Client: The target is the transcription and mRNA export factor SUS1 from Tremellomycetes: MSQTTTPDEATLNAIRQRLMETGDWERIQKLLRAHLEESGWVDDLKDLAKERARAQEMPNLEALVKEISENAAGMVNESVRRDVTVEIESVLDREVDQA

The starting binder is a nanobody: QVQLQESGGGLVQAGGSLRLSCAASGSTFGIFYTGWYRQAPGKLRELVAAIFDDGSTVYADSVKGRFTISRDNAKNTVYLQMNSLKAEDTAVYYCNAILITVSGVFDYWGQGTQVTVSS

A model of the two together, with the target as the first chain:
């Protein structure tokens, strides 16, 4: 039975730094951006912003930007999450196998 | 980067009209929203009117029927036509633009233009 552990923040920062040194961080970010663009994520955020502005007679700009930002991560569709997670796991598995 | 330049402010008598312009330059691709805000001395900045990339608009209750926001895409310029001006419309008017991209949400502000409505 494999044990699942949650890395602490220092461990996560070290992994991020290693990925930046190997170029994997930039590659993963580019993959995420490409998938977000293909999924229509930006258009979904724009639609949300327009819905909230229409639902309020006079929306505050700062409140609108905050609401978009708070919802942005949750609006990433499942296929994008899965594809990026698979790539992250592939990179992490390479590091474990070397150990 | 987007730069916003407001113009058209000035001194006007109550009941008069003024047209503000907000010209955008730089990387204007992807501007989703352009809005006019105003701030009177000692008050918080408040939204006056805004126009979205699809041409839909919103207005503050205090300016509905008196102010009209419009856009000229060929000039990358958004206008605020202000009619039937009142003393309470006296403020610095700021232009704002929002871009929504896969890299984030960015907002840009102009330097402001003074509108003073005299009795």
């Amino acid at each position: 039975m494999s044990q699942t552990t949650t890395p602490d923040e220092a461990t996560l920062n070290a992994i991020r730094q290693r990925l930046m040194e190997t170029g994997d961080w930039e590659r993963i970010q580019k993959l995420l951006r490409a998938h977000l663009e293909e999924s229509g994520w930006v258009d979904d955020l724009k639609d949300l912003a327009k819905e909230r502005a229409r639902a309020q007679e006079m929306p505050n700009l700062e409140a609108l930007v905050k609401e978009i930002s708070e919802n942005a991560a949750g609006m990433v569709n499942e296929s994008v999450r899965r594809d990026v997670t698979v790539e992250i796991e592939s990179v992490l598995d390479r590091e474990v196998d070397q150990a | 980067q987007v730069q916003l330049q407001e113009s058209g402010g000035g001194l006007v008598q109550a009941g008069g009209s003024l047209r503000l312009s907000c010209a955008a330059s730089g990387s204007t691709f992807g501007i989703f929203y352009t809005g006019w805000y105003r701030q009177a001395p000692g008050k918080l900045r408040e939204l006056v009117a805004a126009i979205f990339d699809d041409g839909s608009t919103v207005y503050a209750d205090s300016v509905k029927g008196r102010f009209t926001i419009s856009r000229d895409n060929a000039k990358n310029t958004v206008y605020l036509q202000m009619n039937s001006l009142k003393a309470e419309d006296t403020a610095v008017y700021y232009c704002n633009a929002i871009l929504i991209t896969v890299s984030g949400v960015f907002d840009y502000w102009g330097q402001g233009t003074q509108v003073t409505v005299s009795s």

Where do they meet?

Consultant: On a mostly helical surface, spanning target residues R33 to S69. The nanobody's CDR3 lies against hydrophobic target residues such as L36, V42, L45, L61 and V65, while CDR1 and CDR2 face the stretch carrying K46, A49, K50 and A53. Numbering is sequential along each chain, with no antibody scheme. Nothing here is measured: structures and binding effects alike are computed.

Client: Take V102->S + S103->R, in CDR3. V102 nestles among target R33, L36, E37 and V42, while S103 only grazes R33.

Consultant: Predicted affinity falls, and the model cannot place this variant reliably. Serine may be too small and polar for the valine's partly hydrophobic niche, though either swap could be responsible.

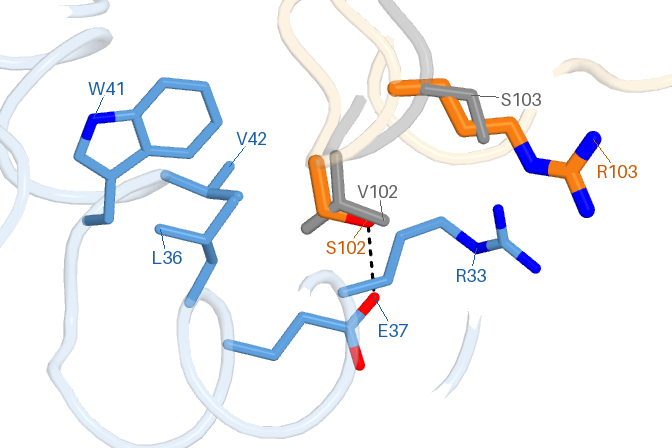
V102->S + S103->R near target R33, L36, E37 and V42, with old side chains gray, new ones orange and target residues blue. Here and below, any dashes link polar atoms that lie close in one sampled model; a bond that most other predictions lack is treated as absent in the text.

Client: What about V58->A + V102->I? The binder's V58, in CDR2, has no consistent partner, and V102 occupies that same niche.

Consultant: It scores below the starting design, with its placement uncertain. Isoleucine keeps the hydrophobic character, so its extra carbon may crowd the niche, unless the change at 58 matters.

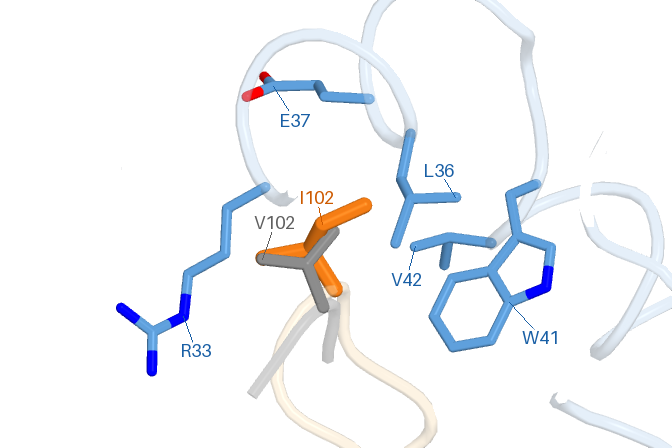
V102->I beside target R33, L36, E37 and V42.

Client: And S103->R + V105->I? S103 brushes target R33, and V105, also in CDR3, rests on target V65.

Consultant: This is predicted to improve binding, and it becomes the running best. I105 reaches target I68 and S69, plausibly covering more of that helix. R103 lies against target R33 despite their shared positive charge, so contact between the long side chains may offset the repulsion. Neither swap can claim the gain alone.

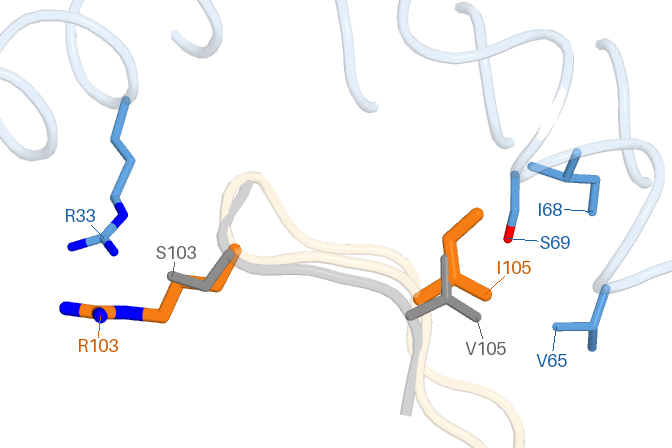
S103->R + V105->I with target R33, V65, I68 and S69.

Client: From there, F52->L + V102->R? F52 in CDR2 leans on target K50 and A53, and V102 sits by target L36 and V42.

Consultant: Predicted affinity falls sharply, and no dependable arrangement emerges. A long, charged arginine seems ill suited to the valine's niche, and leucine gives up the aromatic face at 52.

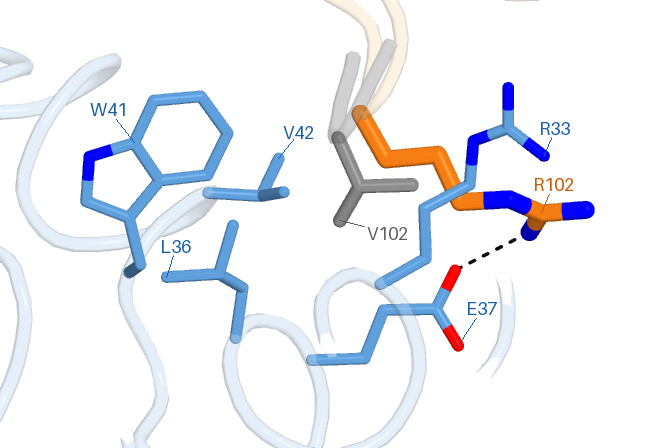
V102->R among target R33, L36, E37 and V42.

Client: How does I98->W + V102->M fare? I98 in CDR3 touches target L61, and V102 is in its usual niche.

Consultant: By the model, it is far less likely to bind than the running best, and its position is unresolved. Both replacements are hydrophobic but larger, so crowding is a reasonable guess.

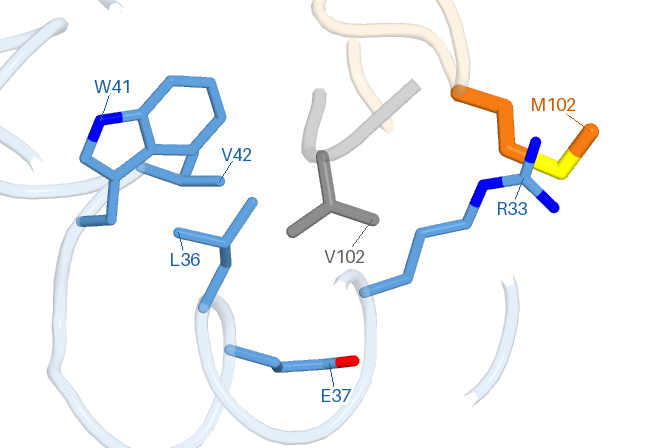
V102->M, overlaid on the earlier pose, with target R33, L36, E37 and V42.

Client: Consider S56->A + R103->E. In the running best, CDR2's S56 hydrogen-bonds to target R54, and R103 lies along target R33.

Consultant: The pair is predicted to impair binding. Glutamate looks like a natural partner for R33, but there is no trustworthy structure to show a salt bridge. Alanine cannot make the serine's side-chain hydrogen bond, which may contribute.

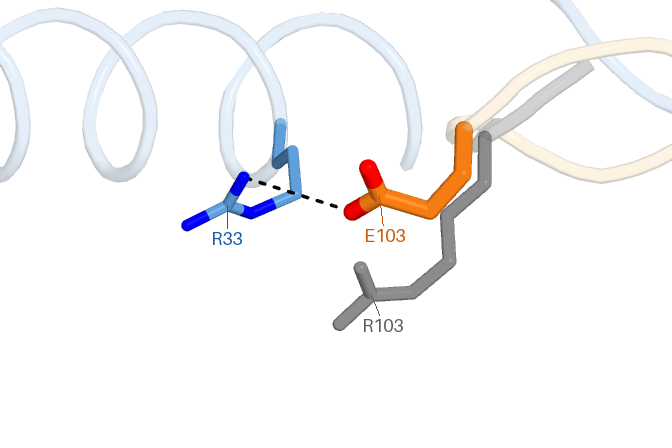
R103->E next to target R33.

Client: What of F32->Q + R103->Q? F32 in CDR1 covers target K46, A49 and K50, while R103 meets target R33.

Consultant: That scores far below the running best, without a settled binding position. Alanine and the lysines' carbon stems offer a ring a hydrophobic bed, which glutamine probably fills poorly. The swap at 103 may also cost something.

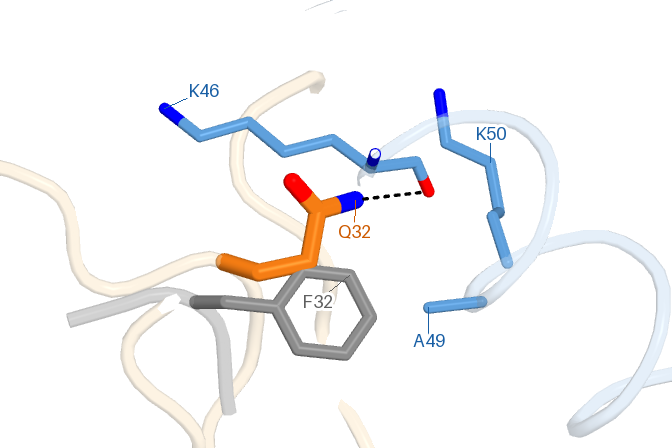
F32->Q facing target K46, A49 and K50.

Client: Suppose F32->H + V58->F. F32 has that same bed, and the binder's V58 now contacts target P59.

Consultant: Predicted affinity drops steeply, and the docking is uncertain. Histidine keeps a ring, but a smaller, more polar one, and phenylalanine may be too bulky beside P59.

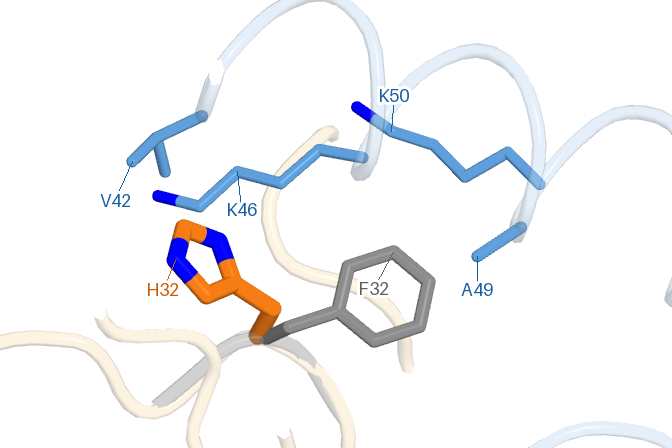
F32->H, overlaid on the earlier pose, with target V42, K46, A49 and K50.

Client: And F32->Y + I105->G? F32 lies over target K46, A49 and K50, and I105 against target I68 and S69.

Consultant: The model makes this much less likely to bind and offers no reliable complex. Glycine removes the side chain at 105 and may loosen CDR3, so tyrosine's added hydroxyl need not be the cause.

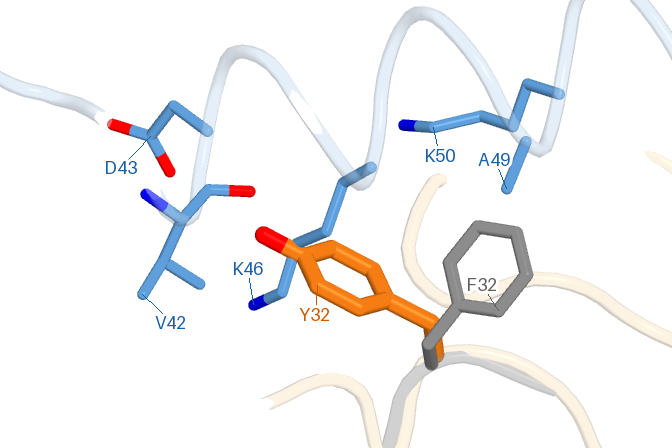
F32->Y, overlaid on the earlier pose, with target V42, D43, K46, A49 and K50.

Client: Take I98->Y + I105->V. I98 touches target L61, and I105 touches target I68 and S69.

Consultant: Predicted affinity is about unchanged, and the running best stays. Y98 contacts target L61 and V65, and V105 returns to V65. Elsewhere, the binder's Y37 loses target L61 and its V102 loses target L36. Gains and losses may cancel, but a ring apparently fits at 98.

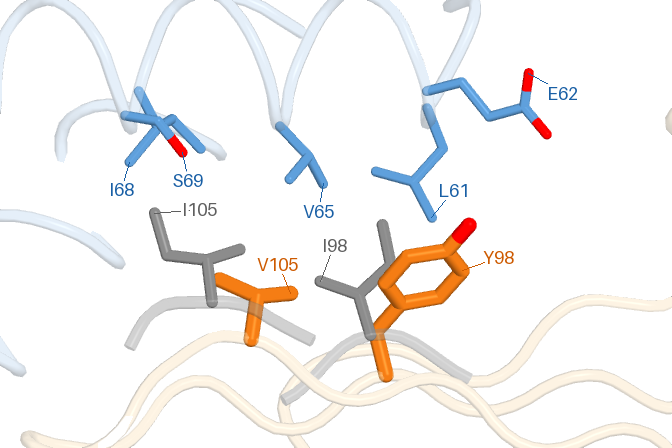
I98->Y + I105->V with target L61, V65, I68 and S69.

Client: What happens with I100->G + V102->G? I100 in CDR3 presses against target L45 and K46, and V102 fills the neighbouring niche.

Consultant: Binding is predicted to suffer badly, with no credible placement. Two glycines strip hydrophobic surface from the loop and probably leave it more flexible.

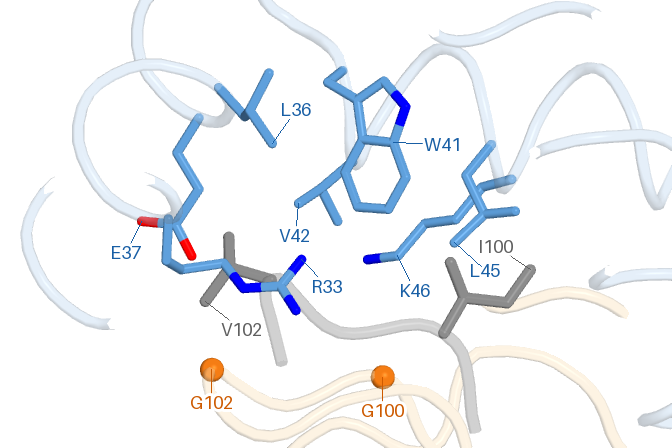
I100->G + V102->G with target R33, L36, V42, L45 and K46.

Client: How about D53->V + V102->Y? CDR2's D53 forms salt bridges with target K46 and K50, and V102 adjoins target L36, E37 and V42.

Consultant: It scores below the running best, and its geometry is in doubt. Valine cannot pair with the lysines' charges, and tyrosine may be oversized at 102.

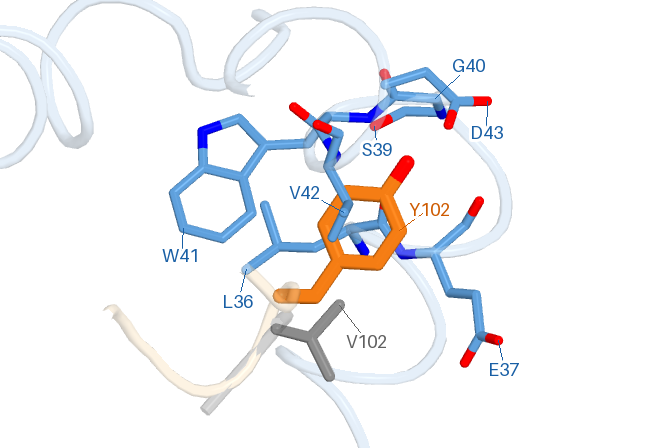
V102->Y, overlaid on the earlier pose, near target L36, E37, W41 and V42.

Client: And V102->P + I105->V? V102 holds its niche beside target R33, and I105 meets target I68 and S69.

Consultant: Predicted affinity falls a long way, and the model finds no convincing fit. Valine at 105 is tolerated in other designs, so suspicion rests on proline, which constrains the backbone and could distort the loop.

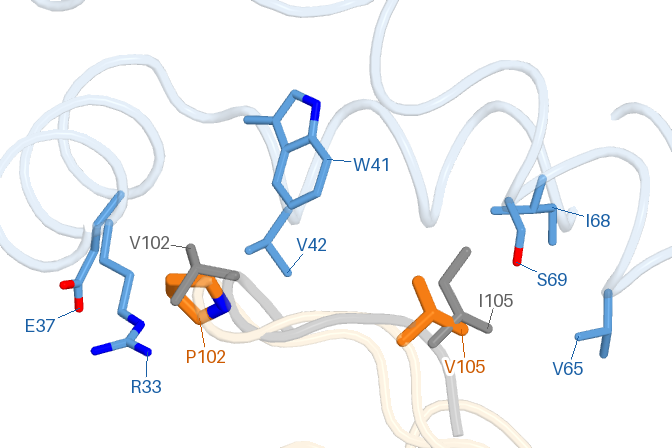
V102->P + I105->V with target R33, E37, V42, V65, I68 and S69.

Client: What about T101->S + I105->V? T101 in CDR3 skims target W41 and V42, and I105 again starts on target I68 and S69.

Consultant: This variant is less likely to bind, by the model. S101 keeps the same faint contacts, while V105 touches target V65 and I68 but not S69. Each swap removes a carbon, perhaps loosening the fit, though the contacts explain little.

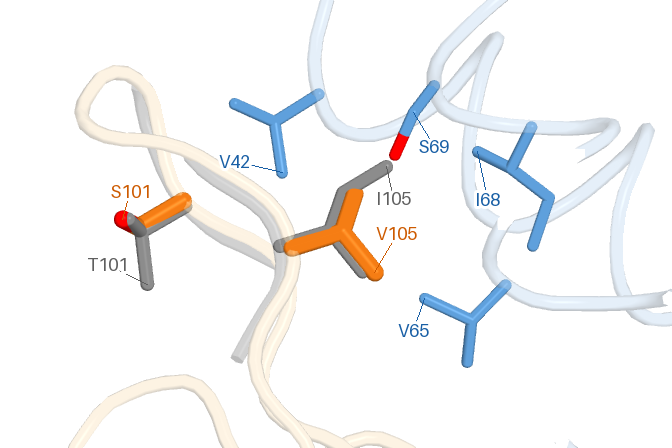
T101->S + I105->V with target V42, V65, I68 and S69.

Client: Consider F32->W + F52->Y. F32 covers target K46, A49 and K50, and F52 leans on target K50 and A53.

Consultant: Predicted affinity rises, making this the running best. W32 keeps the old contacts and extends to target L64, while Y52 only grazes A53. The binder's framework L47 gains contact with target M58, and its S56 loses the hydrogen bond to target R54. Tryptophan's broader ring is a plausible source of the gain, though the swaps come together.

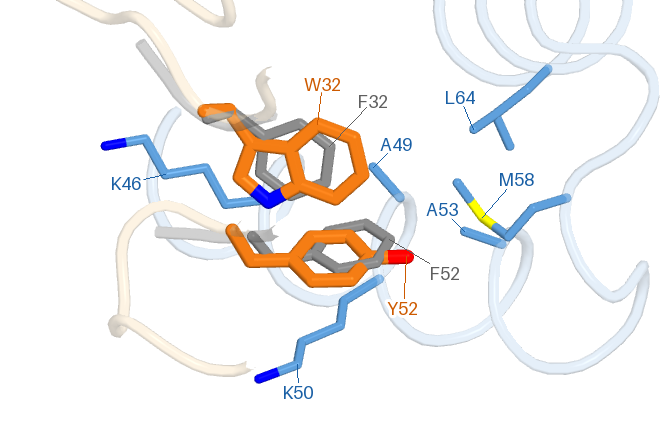
F32->W + F52->Y with target K46, A49, K50, A53 and L64.

Client: On that design, N96->H + I105->L? N96 in CDR3 just reaches target L61, and I105 now rests on target I68.

Consultant: It scores far below the running best. Yet H96 sits against target L61, and L105 touches target V65 and I68, so the contacts don't explain the loss. More contact need not mean a better fit.

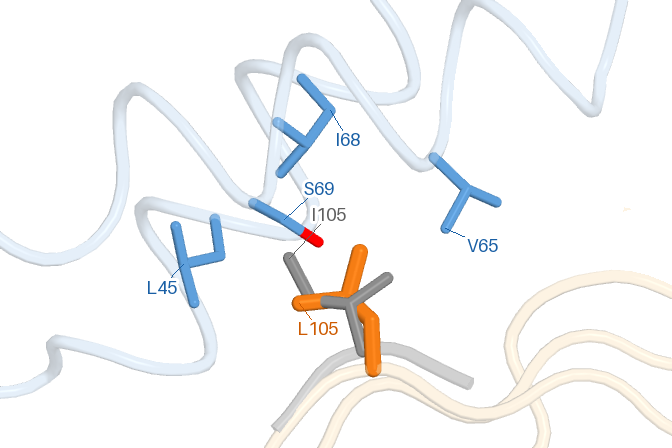
I105->L with target L45, V65, I68 and S69.

Client: And Y33->R + D107->E? The binder's Y33, in CDR1, lies against target L61, and D107 in CDR3 has no regular partner.

Consultant: That is predicted to impair binding severely. The new arginine finds no lasting contact, and E107 merely brushes L61. The nanobody shifts, and its I98 loses a contact with target V65. Trading an aromatic ring for a charge beside leucine probably undermines this hydrophobic patch.

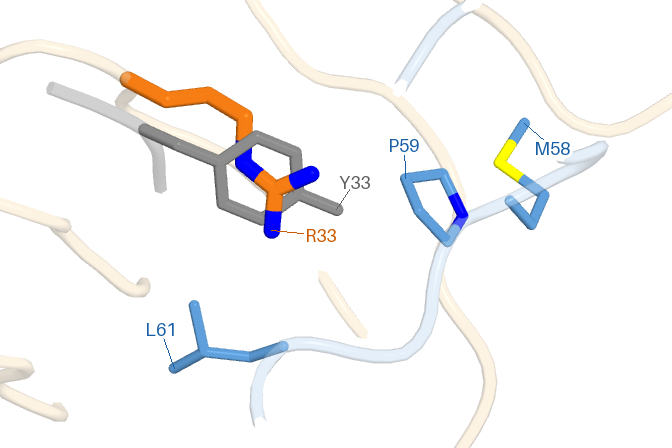
Y33->R near target M58, P59 and L61.

Client: What of I98->L + D107->V? I98 contacts target L61 and V65, while D107 remains unpartnered.

Consultant: By the model, this is more likely to bind, and it becomes the running best. L98 keeps both contacts, and V107 settles against target L61. Replacing a charge with a hydrophobic side chain there plausibly helps, though leucine's different shape may contribute too.

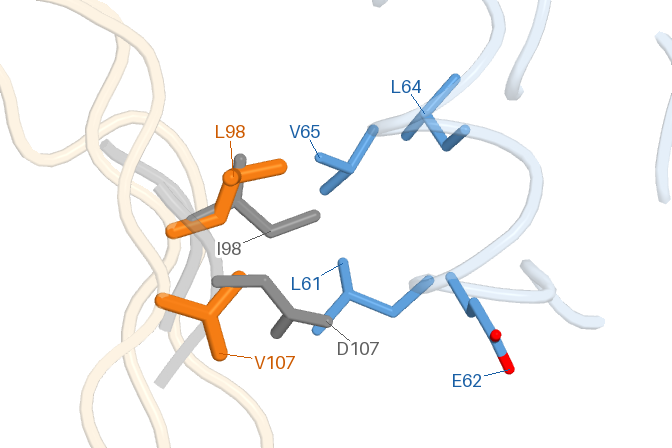
I98->L + D107->V with target L61, E62, L64 and V65.

Client: Which design comes out best overall?

Consultant: That last one, carrying F32->W + F52->Y + I98->L + S103->R + V105->I + D107->V. It scores far above the start, with moderate confidence in the predicted interface.

Its sequence is: QVQLQESGGGLVQAGGSLRLSCAASGSTFGIWYTGWYRQAPGKLRELVAAIYDDGSTVYADSVKGRFTISRDNAKNTVYLQMNSLKAEDTAVYYCNALLITVRGIFVYWGQGTQVTVSS

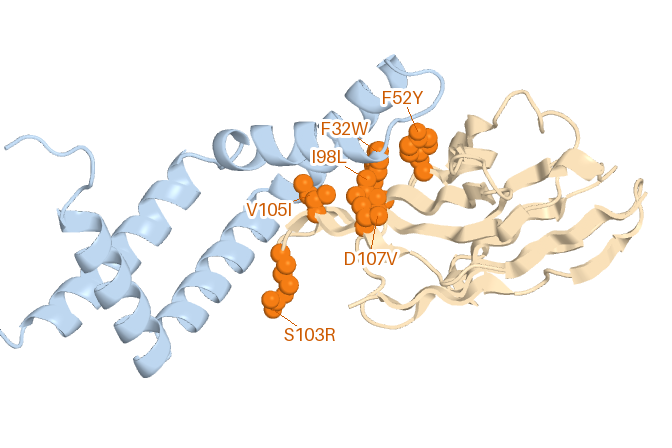
The whole final complex, with the target pale blue, the binder pale orange and side chains that differ from the start as orange spheres.

Client: So what does this target want from a binder?

Consultant: The predictions favor hydrophobic cover for target L61, V65 and I68, supplied by the binder's Y33, L98, I105 and V107. They favor a broad aromatic at 32, with tryptophan spanning target K46, A49, K50 and L64. Binder I100 covers target L45 and K46, and a compact valine at 102 fits by target R33 and L36, where R103 is accommodated despite its charge. At the edges, binder D54 pairs with target K50, Y52 meets A53, and L47 and V58 cover the target's M58 and P59 loop.

They disfavor replacing V102, since every variant that does so scores lower, whatever the new side chain's size. They also argue against glycines at CDR3's contact positions, smaller polar residues at 32 and arginine at the binder's position 33. All the swaps come in pairs, so these preferences are inferences, and real binding remains unknown.